# Shaping a minibinder for a clostridial methyltransferase domain protein

The target is a methyltransferase small domain-containing protein from Clostridia, possibly just one domain of it.

Target sequence: MTEKPEKINDDITLLQNPGSLAFGTDAYLLSAYLRHAPKQTACELGAGSGVVSLLAAARGRFSHITAVEIQEPLASLAAYNVEKNGFSAKIDVICADIRQNAPAFREAFGVVFANPPYLPRGCGKESENAADAASRHEVYGGIMDFAAAAAAYLRYGGLFYTVYRPDRLPELLLACKQHRLTPKRMTLVFPTTAHSPSLVLLEAKKHGAPGLFLTKPLIIYRAGLEQKNENYTDDMKYIYENGAFHEQYQKP

The starting binder has 66 residues: MSIYETLKKHGYIDKDGNPNKLFSIDVILAVIMLLEITAEEGNEKQKIKAKKDLKKIRKLYDKLTK

A model of the two together, with the target as the first chain:
């Protein structure tokens, strides 16, 4: 399979595997949800092709990013993308399993962020049924493994960011509870006002006090129109143009 | 501002106190979980506020599950 370049913006070109999805709305929105913290170091768990880390670096979000990816071909692709876009001084890509002990990462970061993979039910065929699904689950880790790694890697009071499915939100919250990651800001994302939510964005604080800021919902597209960039709501246009949520989404 | 008042402010609950199209069952369950945590682990003012919010939010849950 031959990789194909995809230009993200004027400054960033991402190389993707053919047949892979281009980076999705979830990755873009996660990158925009990260608060500006230029003196903090950050870690991405499950970096894939590196798109969220690249966007964060291009926007000056953090002083340094360690991007962790378990799948060697994806880690190599992420490292290539980092070098090609000129971010080798800002992003280090590590091929590693977040479930393994990593003493060098323990309490080392002010921020951890993750876009955990979602595999559709029935992915793969008969030969890739229950046995393969279980193996892939164990290799990639579930939301509990991501929460455990985030809690281990964060300094006290550090921030965990993630994007997840709204229909699994209770699972995400349980994982955060078990690892002392207190939800502080949550945004529900809807394709239109006529749809159920499609994504949830969460900011949690290690050992944070209770108190959630549930923001204004993000509605991506104006109702009754095709779901295309030209039909973005004003809030989504702001995010697309600025790489950040409007301040009304950031206040406690 | 309480969680209930925040839900009204952002349009998840209409002016008559009924859930609208934006308010899904999974979101309500998540809000309940967060309020239960606050009711157990918050300071005394937070516990009282969370218990009041829980009464209101559980009524919304009942409306959606009937």

The target's site is largely nonpolar. It includes a helical stretch (Leu169, Pro170, Leu173, Leu174, Lys177), strand residues (Pro183, Met186, Leu188), and loops carrying Phe190 to Pro197 and Pro210 to Pro217. All structures, and all judgments of stronger, weaker or unchanged binding, are computed rather than measured.

Each mutant makes one substitution in the running best, initially the starting design. Substituted residues always belong to the binder.

## Contacts with the target's loops

Problem: Is His10→Lys likely to make the binder stickier toward the target?

Solution: No, likely less sticky. His10, in helix 1, rests against the target's Thr215, Lys216 and Pro217. The mutant cannot be placed reliably, but its positive charge may be unwelcome beside Lys216. Histidine stays.

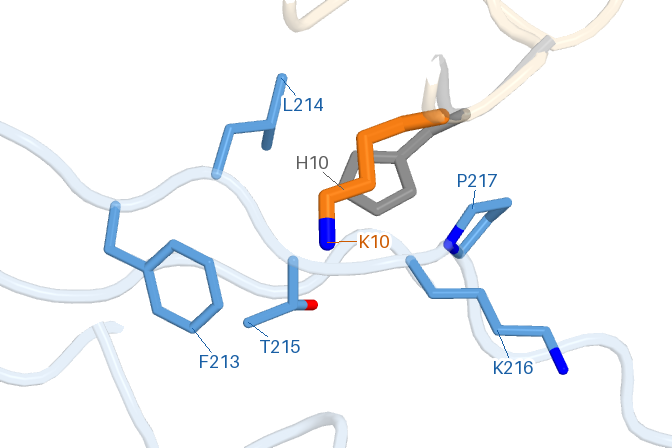
His10→Lys near target Thr215, Lys216 and Pro217, with the old side chain gray, the new one orange and target residues blue. Each close-up shows one of several predicted models, with close polar atoms joined by dashes; the description keeps to bonds found in a majority of the models.

Problem: Evaluate how Ser24→Ala affects this binder compared with the running best.

Solution: It probably underperforms, so serine stays. This loop residue only grazes target Pro197, and the mutant has no dependable bound model. The contacts do not explain the loss.

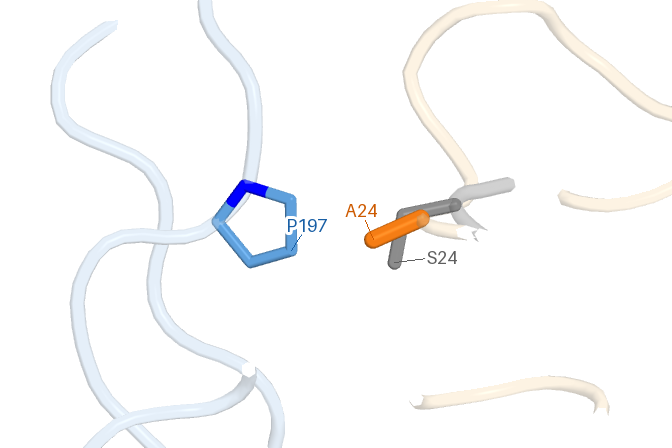
Ser24→Ala beside target Pro197.

Problem: Explain what Tyr12→Phe does to binding.

Solution: It is predicted to enhance binding. Either ring at this loop position lies against target Leu188, Phe190 and Pro217, so dropping the hydroxyl plausibly suits a nonpolar patch. Binder Leu22 also shifts from target Phe190 to Ala194 and His195. This mutant becomes the running best.

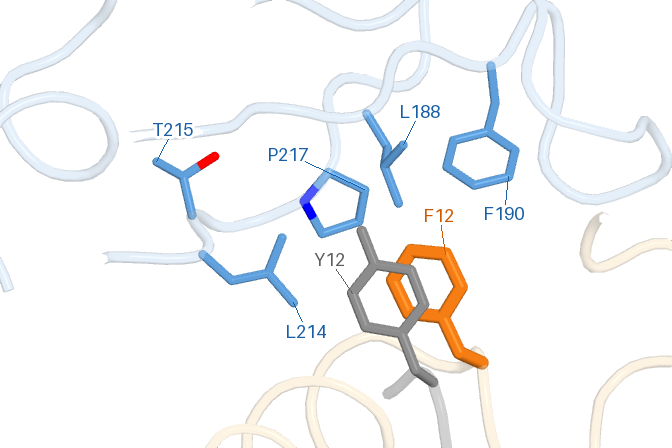
Tyr12→Phe among target Leu188, Phe190 and Pro217.

## Helix 2 and the target's helix

Problem: Would the Ala30→Tyr mutant bind better or worse than the running best?

Solution: Far worse, by prediction. Ala30, in helix 2, sets its methyl group against target Leu169. Tyrosine yields no trustworthy complex, perhaps because its ring cannot fit between the helices. Alanine stays.

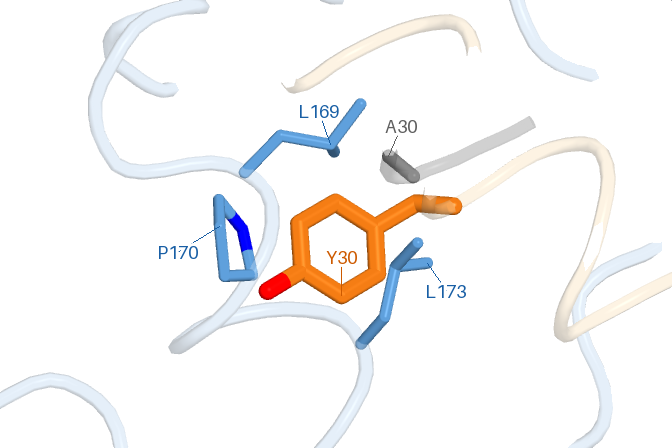
Ala30→Tyr near target Leu169, Pro170 and Leu173.

Problem: Give a verdict on Glu41→Gly: tighter, looser, or the same binding?

Solution: Much looser, as computed. Glu41, in helix 2, forms a salt bridge with target Lys177, whereas the mutant's placement is uncertain. Glycine removes the charge and tends to destabilize helices, and either effect could matter. Glutamate stays.

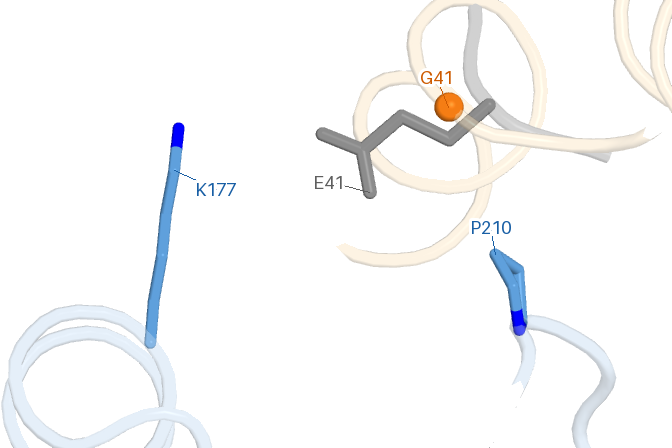
Glu41→Gly near target Lys177 and Pro210.

## Around the target's Pro217

Problem: Rate His10→Gln as positive, negative, or null for affinity.

Solution: Negative, most likely, so histidine stays. In the running best, His10 touches target Lys216 and Pro217. Glutamine contacts Thr215 and Lys216 and hydrogen-bonds to the backbone of Leu214 and Lys216, but leaves Pro217. Elsewhere, binder Leu22 returns to target Phe190, and binder Gln46 loses a hydrogen bond to target Pro210. Since lysine also fares worse, the ring's fit may count for more than new hydrogen bonds.

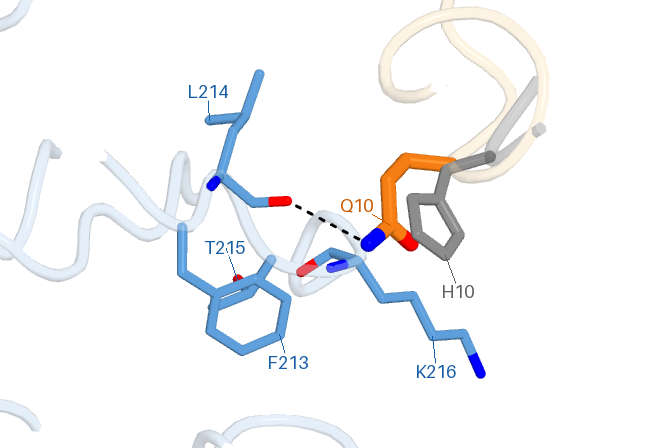
His10→Gln near target Leu214, Thr215 and Lys216, with the old binder laid onto the new pose.

Problem: Is Phe12→Arg likely to make the binder stickier?

Solution: No, likely far less sticky. Phe12 covers target Leu188, Phe190 and Pro217, while arginine gives no reliable bound arrangement. The order of phenylalanine, then tyrosine, with arginine faring badly, suggests that this patch disfavors polarity. Phenylalanine stays.

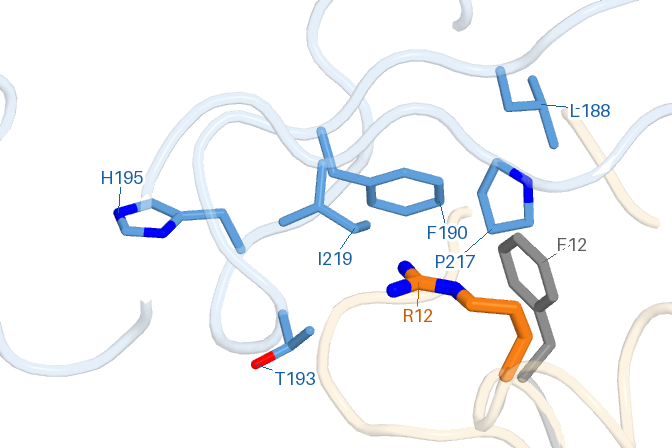
Phe12→Arg laid onto the earlier design's pose, near target Leu188, Phe190 and Pro217.

## Around the target's Pro210 and Leu212

Problem: Evaluate Leu34→Val against the running best.

Solution: It probably outperforms it by a wide margin. Leu34, in helix 2, reaches target Leu173 and Pro183, while the shorter valine meets Leu212 instead. Binder Ile3 gains contact with target Leu212 and Leu214, and binder Leu29 with target Pro170. Less bulk here may let both helices settle closer. Val34 joins Phe12 in the running best.

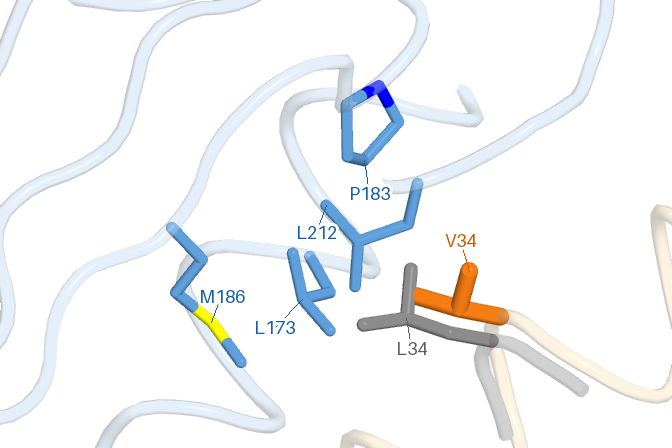
Leu34→Val among target Leu173, Pro183, Met186 and Leu212.

Problem: Explain what Ile3→Glu does to binding.

Solution: It is expected to impair binding severely. Ile3, in helix 1, nestles against target Leu212 and Leu214, which glutamate hardly reaches. Lost packing and a charge beside two leucines are the likely costs. Isoleucine stays.

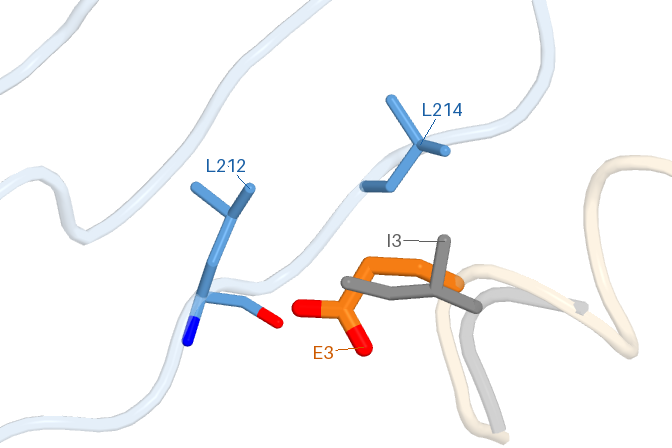
Ile3→Glu beside target Leu212 and Leu214.

Problem: Would the Thr38→Met mutant bind better or worse than the running best?

Solution: Far worse, the modelling says. Thr38, in helix 2, leans on target Pro210, and methionine touches both Pro210 and Gly211. The contacts alone do not explain the drop, though a longer side chain may crowd this loop. Threonine stays.

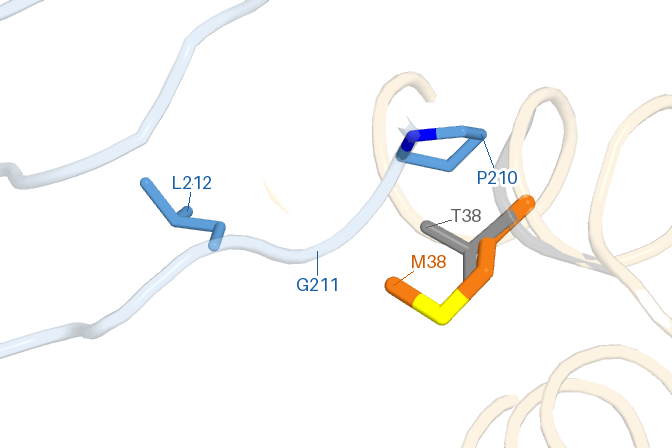
Thr38→Met near target Pro210, Gly211 and Leu212.

Problem: Give a verdict on Val34→Met: tighter, looser, or the same?

Solution: Predicted to be much looser. Methionine keeps valine's contact with target Leu212 and adds Leu173 and Pro183, the residues leucine touches. Both longer side chains trail valine, suggesting that extra reach here props the binder away from its best fit. Valine stays.

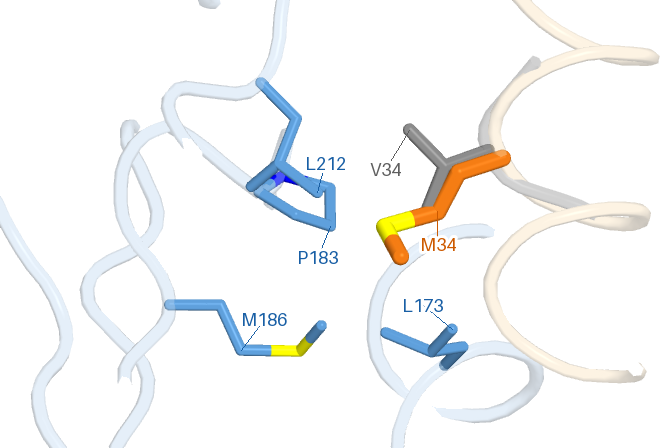
Val34→Met among target Leu173, Pro183, Met186 and Leu212.

Problem: Rate Gln46→Leu as positive, negative, or null for affinity.

Solution: Null, most likely. Gln46, in helix 3, hydrogen-bonds to the backbone of target Pro210, which leucine merely brushes. That bond apparently adds little, perhaps because water can replace it. With no clear gain, glutamine stays.

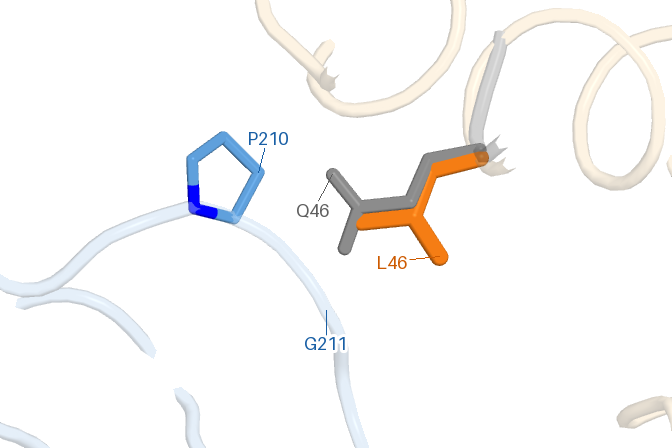
Gln46→Leu beside target Pro210 and Gly211.

## Facing the target's Leu169 and Leu173

Problem: Is Ala30→Phe likely to make the binder stickier?

Solution: No, likely much less sticky. Ala30 now touches target Leu169 and Leu173, and phenylalanine extends to Pro183 and Met186 as well. Binder Val34 gains target Leu173, but binder Ile3 loses target Leu214 and binder Leu29 loses target Pro170. The ring seems to act as a wedge, gaining local contacts at the expense of others. Alanine stays.

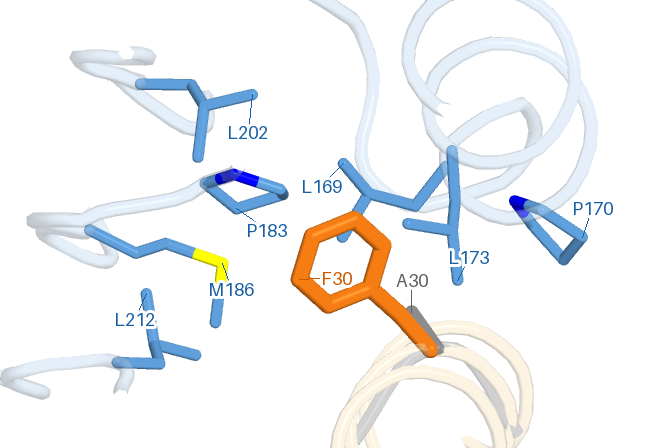
Ala30→Phe among target Leu169, Leu173, Pro183 and Met186.

Problem: Evaluate how Ala30→Val compares with the running best.

Solution: It probably falls far short. Alanine fits against target Leu169 and Leu173, but no convincing complex emerges with valine. Even a small branched side chain may be too large here. Alanine stays.

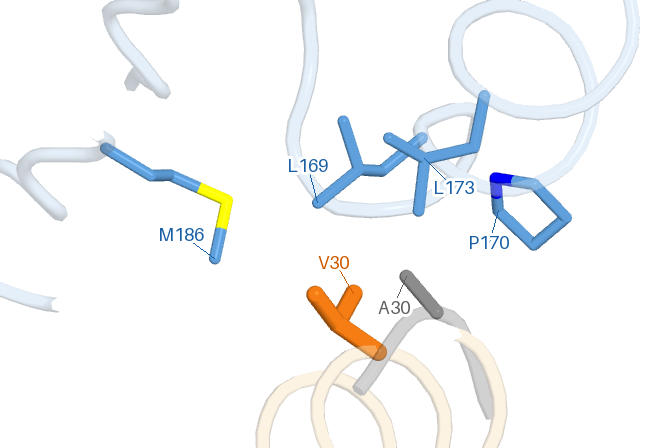
Ala30→Val near target Leu169, Pro170, Leu173 and Met186.

Problem: Explain what Ala30→Leu does to binding.

Solution: It is predicted to impair binding greatly. Alanine's contacts with target Leu169 and Leu173 give way to an uncertain placement. Leucine is nonpolar and favors helices, so size is the simplest explanation shared with tyrosine, phenylalanine and valine. Alanine stays.

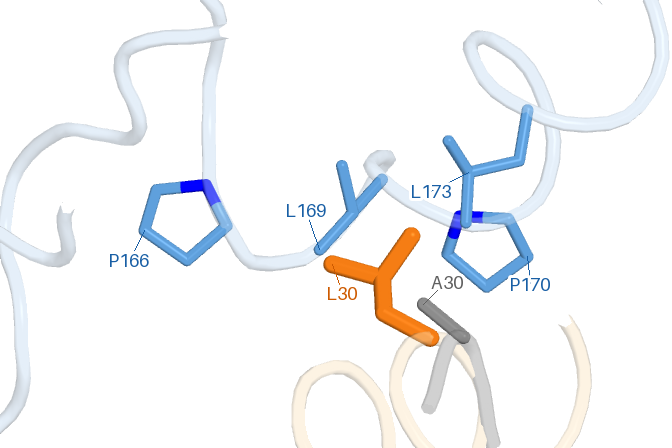
Ala30→Leu laid onto the earlier design's pose, near target Pro166, Leu169, Pro170 and Leu173.

## The whole interface

The best design carries Tyr12→Phe and Leu34→Val. It is predicted to bind far better than the start, and its interface is modelled with confidence.

Final sequence: MSIYETLKKHGFIDKDGNPNKLFSIDVILAVIMVLEITAEEGNEKQKIKAKKDLKKIRKLYDKLTK

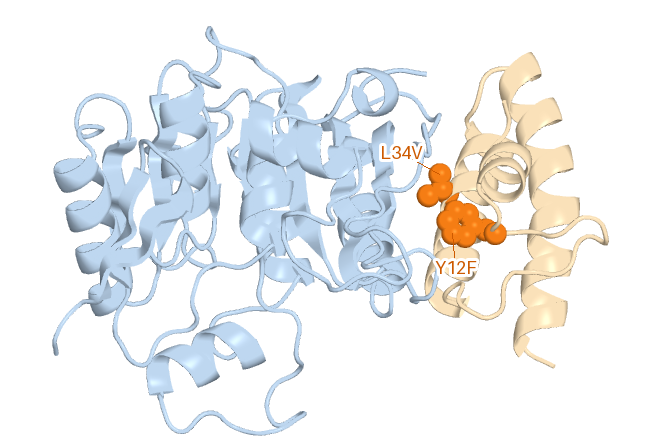
The final complex, with the target pale blue, the binder pale orange, and binder Phe12 and Val34 as orange spheres.

The predictions favor a close, nonpolar fit. In helix 1, Ile3, Thr6 and Leu7 gather around target Leu214. Nearby, histidine at binder position 10 and phenylalanine at 12 meet target Pro217. Helix 2 lays Leu29, Met33 and Ile37 along the target's helix and does best with small side chains beside them: alanine at 30, valine at 34 and threonine at 38.

The predictions also favor keeping binder Ser24 and Glu41, although the Glu41 salt bridge does not appear in the final model, while position 46 accepts glutamine or leucine. They disfavor charge at binder positions 3 and 12, lysine or glutamine at 10, and added bulk at 30, 34 or 38, even when the larger side chain touches more of the target.